The target is a MIP18 family-like domain-containing protein from Campylobacter, possibly just one domain of it. The binder is a 115-residue nanobody.

Target sequence: MIDKIYNELSKVVDPEIGFDIVSLGLIYDVKMQGDKAIVTMTFSTKSCPLHELILEWVQNAVQNVAKECEINLVWEPAWDISMAKEEVRNQLR

Starting nanobody: QLQLVESGGGLVQAGGSMRLSCAASRNADYIFMGWHRQAPGKQRELVAKIFLDSTTYADSVKGRFTISRDNTKNTVYLQMNSLKVEDTAVYYCAALTFDDPGLYWGQGTQVTVSS

Here is the predicted structure of the unmutated complex.
């Protein structure tokens, strides 16, 4: 179940950076509570005007495989590029 | 569904110029339109993008490459000047629309810079 959720989340692209939110390290945790997936995540910047759209995309992606999705949007720890996969970091420098 | 078709690639001597085009198959509200490239044996890397109304360039191409968009023709361009052998790669167009969370990719166009 959790692996399927990460696969669906990897289809969601951060529109400012142009890589998927999983490879960027924006997904801090995914847990199941019964039939509900709880996704703890952040964004690369606090000022992006598209945050609500991206959260909608995350919700829809998770609900392709889970009955319910709750998003726990956090700002601590603050995201930085070191959290991204090595191959993504290499492409952005 | 959206299709992206790149054109304009080919062989060019170092120091030369080339213009790539990417035509989208339909009108859409685009969040992102951009160019990536992949050299043999290397990972794909971002070259230039238009994100909403802002442009961004990779450090390796700043001052040499210019991205632009013709909104009336659903086309994005990459003007490449002062080309170097290191610019040799397959260049891919990418787009993100408001309707779909995933990137659409073109098939790529080869750019070869000879010394």
């Amino acid at each position: 179940m959790i692996d399927k959720i990460y696969n669906e989340l990897s289809k969601v692209v951060d529109p400012e950076i142009g890589f998927d939110i999983v490879s960027l390290g924006l997904i801090y945790d995914v847990k199941m509570q019964g039939d509900k997936a709880i996704v703890t995540m952040t964004f690369s910047t606090k000022s992006c005007p598209l945050h609500e759209l991206i959260l909608e995309w995350v919700q829809n992606a998770v609900q392709n495989v889970a009955k319910e999705c709750e998003i726990n949007l956090v700002w601590e720890p603050a995201w930085d590029i070191s959290m991204a996969k090595e191959e993504v970091r290499n492409q952005l420098r | 569904q959206l299709q992206l078709v790149e054109s304009g690639g080919g062989l060019v001597q170092a120091g030369g110029s080339m213009r790539l085009s990417c035509a989208a198959s339909r009108n859409a509200d685009y969040i992102f339109m951009g160019w990536h490239r992949q050299a043999p044996g290397k990972q794909r890397e971002l070259v230039a993008k238009i994100f909403l109304d802002s442009t961004t360039y990779a450090d390796s191409v700043k001052g040499r490459f210019t991205i632009s968009r013709d909104n009336t023709k659903n086309t994005v361009y990459l003007q490449m000047n002062s080309l170097k052998v290191e610019d040799t790669a397959v260049y891919y167009c990418a787009a993100l629309t408001f309707d779909d969370p995933g990137l659409y990719w073109g098939q790529g166009t080869q750019v070869t810079v000879s010394s």

The target site comprises loop residues Val12, Val13, Pro15 to Gly18 and Cys48 to Leu50, with helical residues Lys11, Leu53, Trp57, Glu87, Asn90 and Gln91. Numbering runs sequentially along each chain, without an antibody scheme. Every structure and outcome here is a computational prediction, untested in the laboratory. Each variant is built on and compared with the parent sequence, meaning the best design so far.

## Variant 1: Lys49Tyr and Pro101Val

The nanobody's Lys49 in CDR2 becomes tyrosine, and Pro101 in CDR3 becomes valine. The starting design has no reliable pose, so their contacts are unknown. Predicted affinity falls, and the pair is dropped. The variant cannot be placed reliably either, leaving the result unexplained.

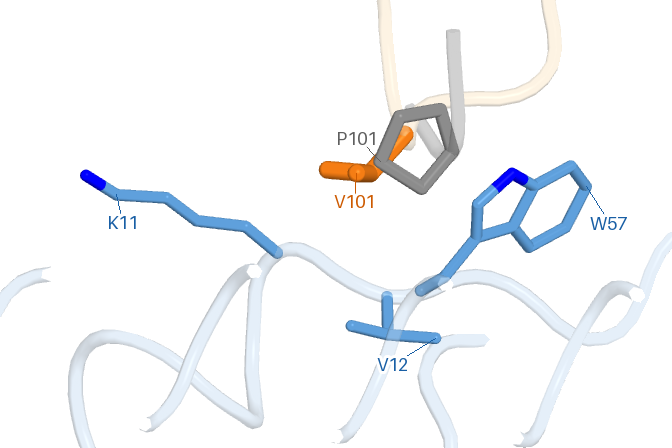
Pro101Val is shown with target Lys11, Val12 and Trp57, with the old side chain gray, the new one orange and target residues blue. The close-ups each come from a single predicted structure, whose polar contacts are dashed; the discussion ignores those that don't recur across predictions.

## Variant 2: Gly102Gln

Gly102Gln adds a polar side chain at a CDR3 position with no known partners. The mutation is expected to hurt and is not kept. The pose remains uncertain, so contacts offer no explanation.

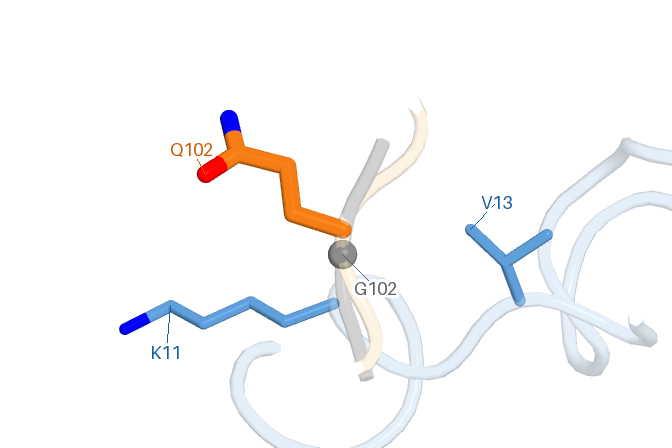
Gly102Gln is shown with target Lys11 and Val13.

## Variant 3: Pro101Leu and Gly102Met

Two CDR3 neighbours, neither with assignable contacts, take larger hydrophobic side chains. Predicted affinity falls, and the parent sequence stands. No dependable pose emerges. Proline and glycine both influence backbone shape, so replacing them may disturb the loop.

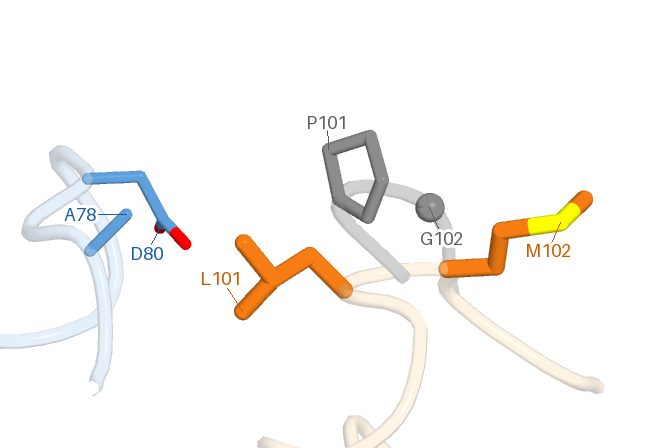
Pro101Leu and Gly102Met appear with target Ala78 and Asp80, with the old binder overlaid on the new pose.

## Variant 4: Leu96Lys

Leu96Lys puts a positive charge near the start of CDR3, where the leucine's contacts are unresolved. This is expected to hurt, so leucine stays. The position may prefer a nonpolar residue, though there is no trustworthy pose to show why.

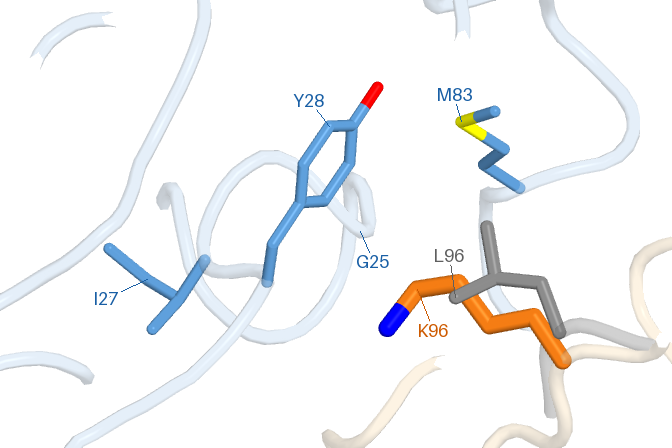
Leu96Lys appears with target Gly25, Ile27, Tyr28 and Met83, with the old binder overlaid on the new pose.

## Variant 5: Phe51Tyr

Phe51Tyr adds a hydroxyl to a CDR2 ring whose partners are unknown. Predicted affinity is essentially unchanged, and the parent sequence keeps phenylalanine. With the pose still unsettled, this says little about the ring's surroundings.

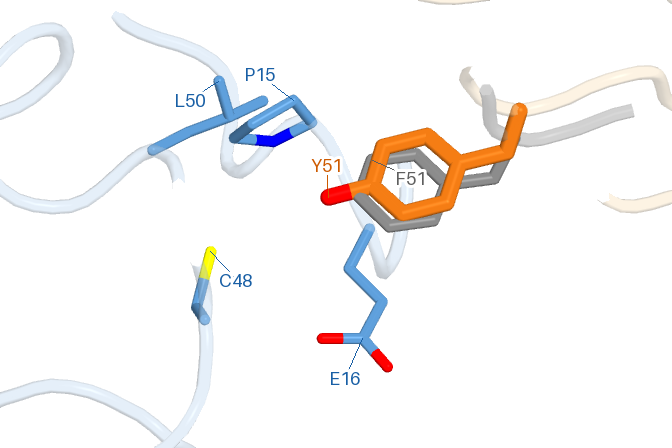
Phe51Tyr is shown with target Pro15, Glu16, Cys48 and Leu50.

## Variant 6: Leu96Val

Leu96Val puts a shorter, beta-branched side chain in place of the CDR3 leucine, whose contacts are unresolved. Predicted affinity rises, and this becomes the parent sequence. The nanobody now has a credible pose, with Val96 resting against target Val13 and Pro15. Since lysine fares poorly here and valine outdoes leucine, this patch probably favors a partner that is both nonpolar and compact.

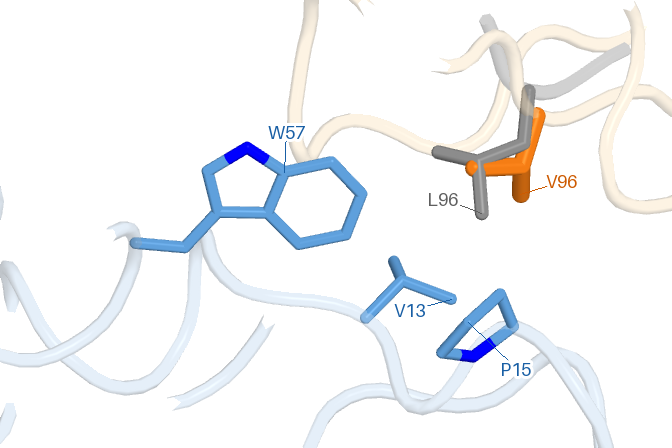
Leu96Val is shown with target Val13, Pro15 and Trp57.

## Variant 7: Phe32Arg and Gly102Thr

Arginine replaces CDR1's Phe32, which lies against target Pro15 and Gly18. Threonine replaces Gly102, which grazes target Lys11 and Val13. The pair is expected to help, and both mutations are carried forward.

Arg32 donates a hydrogen bond to the backbone of target Glu16, while Thr102 only brushes target Lys11. Two framework hydrogen bonds disappear: binder Gln43 to target Asn90, and the backbone link from binder Leu46 to target Gln91. Arginine suits a loop's exposed carbonyls and may outweigh those losses, but its effect cannot be separated from threonine's.

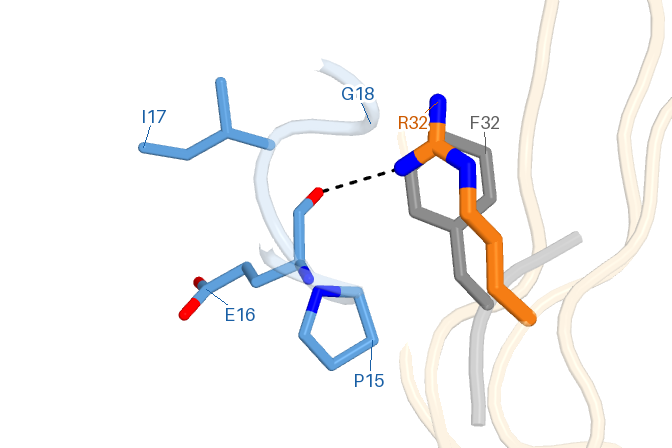
Phe32Arg is shown with target Pro15, Glu16, Ile17 and Gly18.

## Variant 8: Arg32Trp and Phe98Leu

Arg32, bonded to the target's Glu16 backbone, becomes tryptophan. Phe98 in CDR3, which covers target Leu50 and Leu53, becomes leucine. Predicted affinity falls sharply, and neither mutation is kept. The variant has no reliable pose. Tryptophan may be unable to reproduce arginine's bond, and leucine may cover the hydrophobic patch less fully.

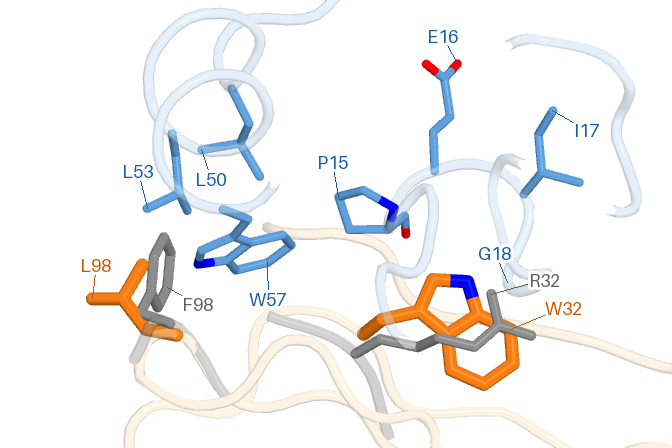
Arg32Trp and Phe98Leu appear with target Pro15 to Gly18, Leu50, Leu53 and Trp57.

## Variant 9: Lys49Ile and Asp100Tyr

Isoleucine replaces Lys49, another hydrogen bond donor to the target's Glu16 backbone. Tyrosine replaces CDR3's Asp100, which skims target Trp57. The combination is expected to hurt and is set aside.

Ile49 hardly reaches Glu16, and Tyr100 still only skims Trp57. Binder Arg32 gains a bond to the target's Ile17 backbone, apparently too little to compensate. Losing lysine's bond is a plausible cost, although the tyrosine may contribute.

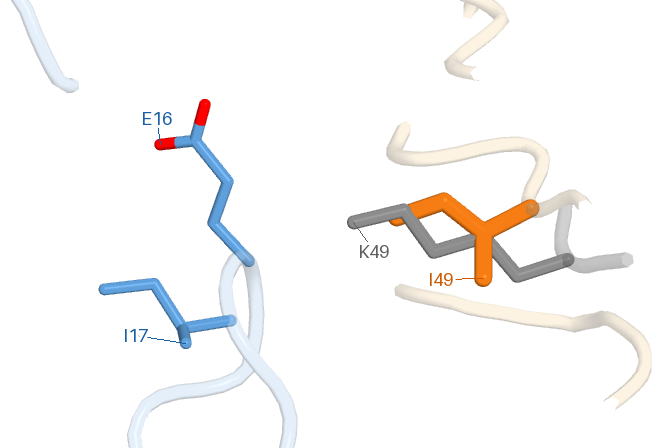
Lys49Ile is shown with target Glu16 and Ile17.

## Variant 10: Pro101Ile and Thr102Trp

Isoleucine replaces Pro101, which sits against target Val12 and Trp57 and shares a backbone hydrogen bond with target Val13. Tryptophan replaces Thr102, in light contact with target Lys11. Predicted affinity falls steeply, and the parent sequence stands. The nanobody can no longer be placed with confidence. Proline's ring may hold CDR3 in shape for backbone pairing, or tryptophan may be too large for its position.

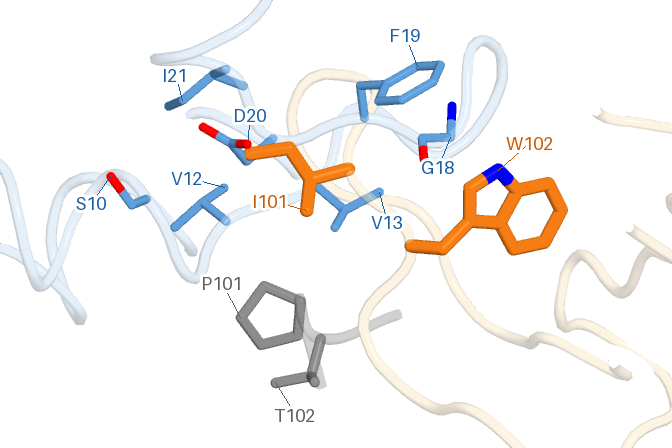
Pro101Ile and Thr102Trp are overlaid on the earlier pose, with target Ser10, Val12, Val13 and Gly18 to Ile21.

## Variant 11: Arg32Tyr and Phe51Leu

Tyrosine takes over from Arg32, a donor to the target's Glu16 backbone, and leucine from Phe51, which nestles against target Pro15, Glu16 and Leu50. These mutations are expected to hurt badly and are discarded. No dependable pose remains. Phe51 bridges two target loops, which leucine may do less well, but losing arginine could equally be responsible.

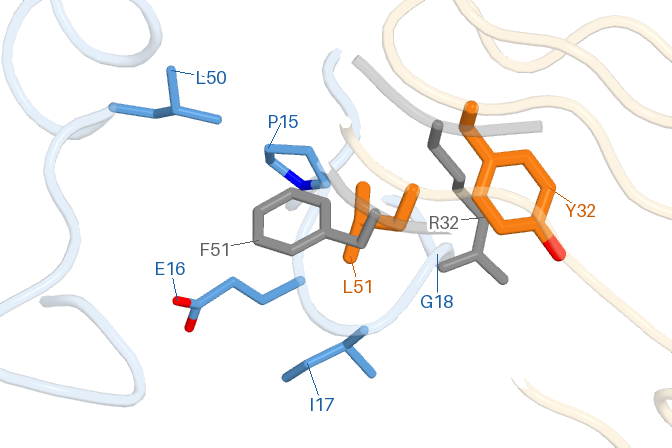
Arg32Tyr and Phe51Leu appear with target Pro15 to Gly18 and Leu50.

## Variant 12: Asp100Gly and Leu103Met

In CDR3, glycine replaces Asp100, at the edge of target Trp57, and methionine replaces Leu103, which leans on target Val13. Predicted affinity rises, and both mutations enter the parent sequence.

Gly100 stays in marginal contact with Trp57, while Met103 keeps Val13 and also reaches target Gly18. In CDR2, Leu52 gains contact with target Pro49 and Leu50. Flexible methionine may follow the surface better, and glycine may let the nanobody settle closer, though this pair does not isolate either effect.

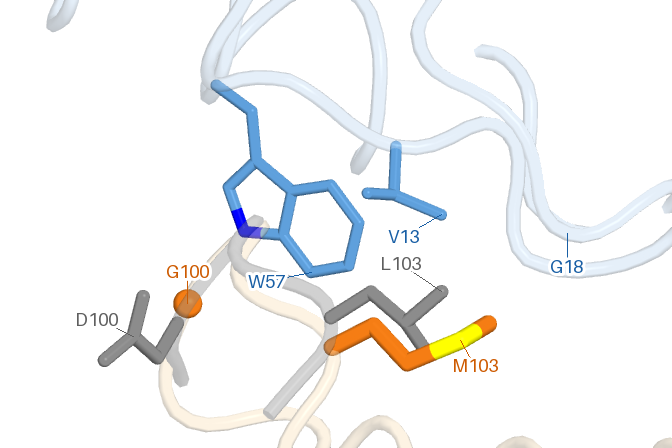
Asp100Gly and Leu103Met appear with target Val13, Gly18 and Trp57.

## Variant 13: Gly100Tyr

Gly100Tyr installs a large aromatic ring where glycine just grazes target Trp57. Predicted affinity falls sharply, so glycine stays. Tyr100 finds no consistent partner, and binder Leu52 loses contact with target Pro49. This single mutation suggests that position 100 acts through loop shape, with added bulk or reduced flexibility shifting contacts elsewhere. Tyrosine may therefore share responsibility in variant 9.

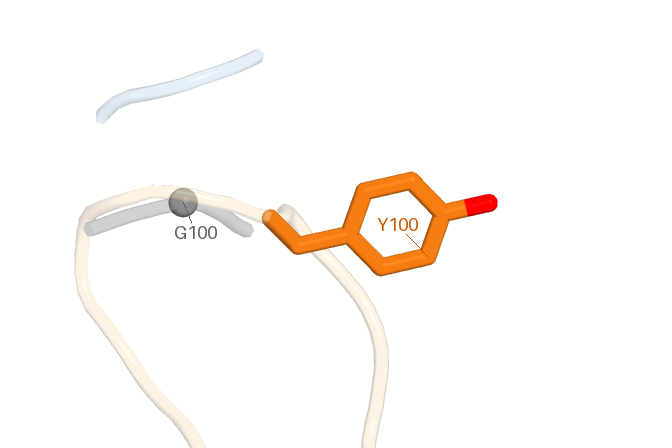
Gly100Tyr is shown with the old binder overlaid on the new pose and no target residue near enough to draw.

## Variant 14: Arg32Gln and Phe51Lys

Arg32, now bonded to the backbone of both target Pro15 and Glu16, becomes glutamine. Phe51, against target Pro15, Glu16 and Leu50, becomes lysine. The pair is expected to hurt severely and is dropped. The pose becomes uncertain. Glutamine can donate hydrogen bonds but may be too short, while lysine brings a charge to a largely nonpolar contact.

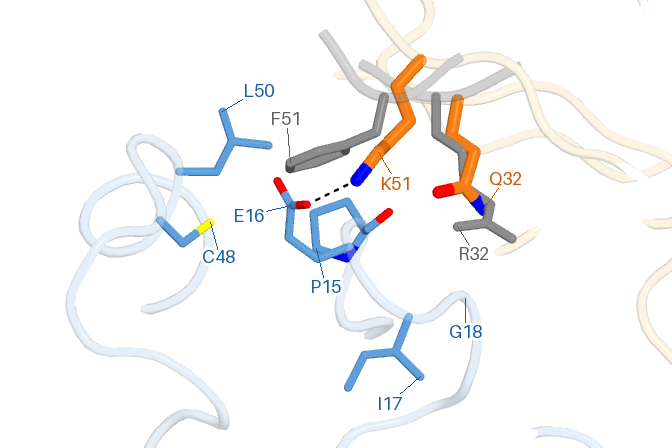
Arg32Gln and Phe51Lys appear with target Pro15 to Gly18, Cys48 and Leu50.

## Variant 15: Ile31Tyr and Pro101Asp

Tyrosine replaces CDR1's Ile31, which fits against target Pro15, Leu50 and Trp57. Aspartate replaces Pro101, which contacts target Val12 and Trp57 and pairs with the Val13 backbone. Predicted affinity falls a long way, and the parent sequence is retained.

The nanobody adopts a different pose, with Tyr31 touching and hydrogen bonding to target Asp29, and Asp101 forming a salt bridge with target Lys31. Extra bulk, charge or both probably fit the original hydrophobic patch poorly, and the new polar contacts do not appear to compensate.

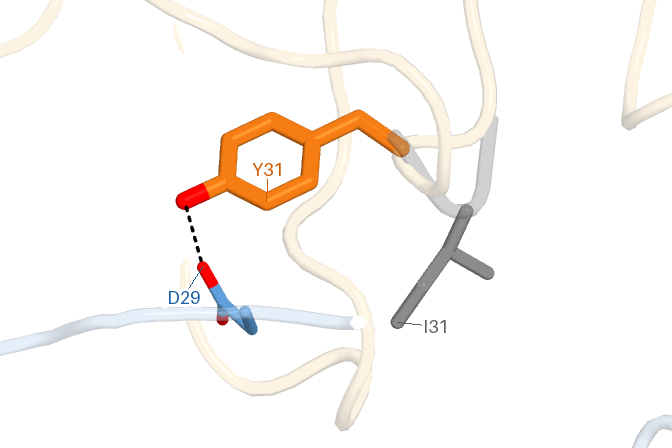
Ile31Tyr appears with target Asp29, with the old binder overlaid on the new pose.

## Variant 16: Phe98Ser and Pro101Trp

Serine replaces Phe98, the partner of target Leu50 and Leu53. Tryptophan replaces Pro101, the partner of target Val12, Val13 and Trp57. This is expected to hurt greatly, and neither mutation is retained. Without a reliable pose the cause is uncertain, but serine gives up hydrophobic surface and tryptophan removes proline's backbone constraint.

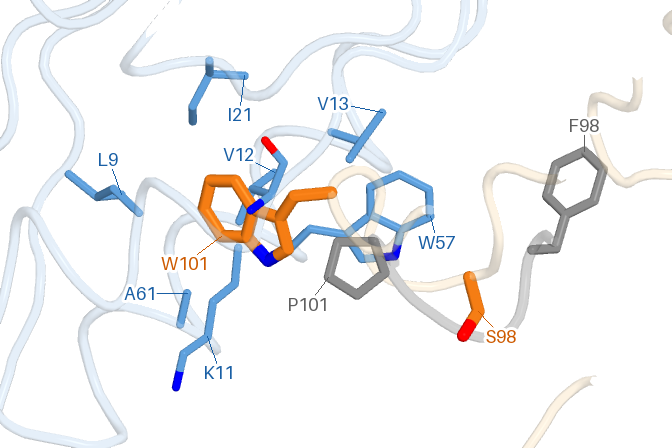
Phe98Ser and Pro101Trp are overlaid on the earlier pose, with target residues including Val12, Val13, Ile21 and Trp57.

## Variant 17: Arg32Phe and Gly100Asp

Two positions return to their starting residues: Arg32, bonded to the target's Pro15 and Glu16 backbone, and Gly100, which brushes target Trp57. Predicted affinity falls, and the parent sequence stands. Phe32 rests on Pro15 without those hydrogen bonds, and Asp100 makes only slight contact with Trp57. The lost bonds are a likely cost, although reduced loop flexibility may also matter.

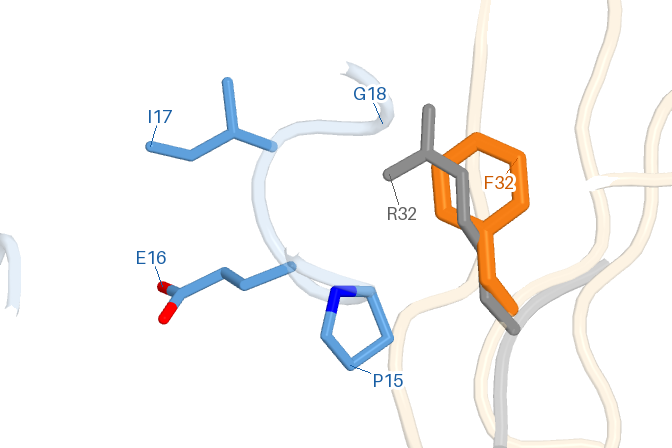
Arg32Phe is shown with target Pro15, Glu16, Ile17 and Gly18.

## The resulting design

The best design is variant 12, carrying Phe32Arg, Leu96Val, Asp100Gly, Gly102Thr and Leu103Met. Its predicted affinity is far above that of the starting nanobody, and its interface is modelled with moderate confidence.

Final nanobody: QLQLVESGGGLVQAGGSMRLSCAASRNADYIRMGWHRQAPGKQRELVAKIFLDSTTYADSVKGRFTISRDNTKNTVYLQMNSLKVEDTAVYYCAAVTFDGPTMYWGQGTQVTVSS

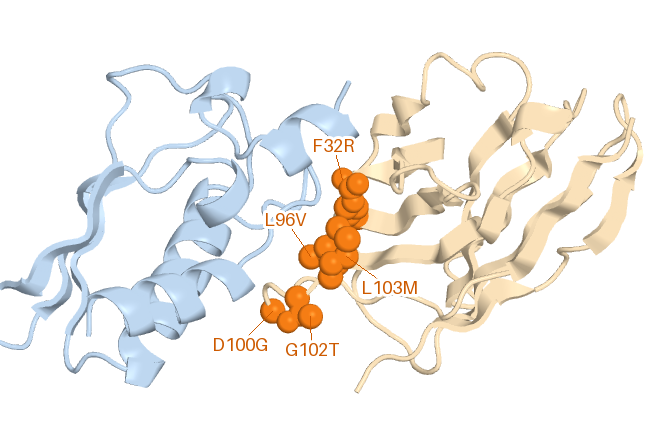
The final complex shows the target in pale blue and the binder in pale orange, with side chains that differ from the start as orange spheres.

## What this target wants

The predictions favor nonpolar cover for the target's hydrophobic surface. Compact Val96 meets target Pro15 and is the only gain traced to a single mutation. Ile31 contacts target Pro15, Leu50 and Trp57, aromatic Phe51 spans target Pro15 and Leu50, and aromatic Phe98 covers target Leu50 and Leu53. The binder's Leu52 and Met103 extend this packing, and its framework Gln43 rests on target Gln91.

The favored hydrogen bonds go to the target's backbone. Long donors, binder Arg32 and Lys49, reach it around Glu16, while binder Pro101 pairs with it at Val13. Beside that proline, position 100 fares best as glycine.

The predictions argue against lysine at binder position 96 and tyrosine at 100. They also discourage replacing the binder's Ile31, Arg32, Lys49, Phe98 or Pro101, or removing the ring at 51, although that evidence comes from paired mutations and is less certain for any one position.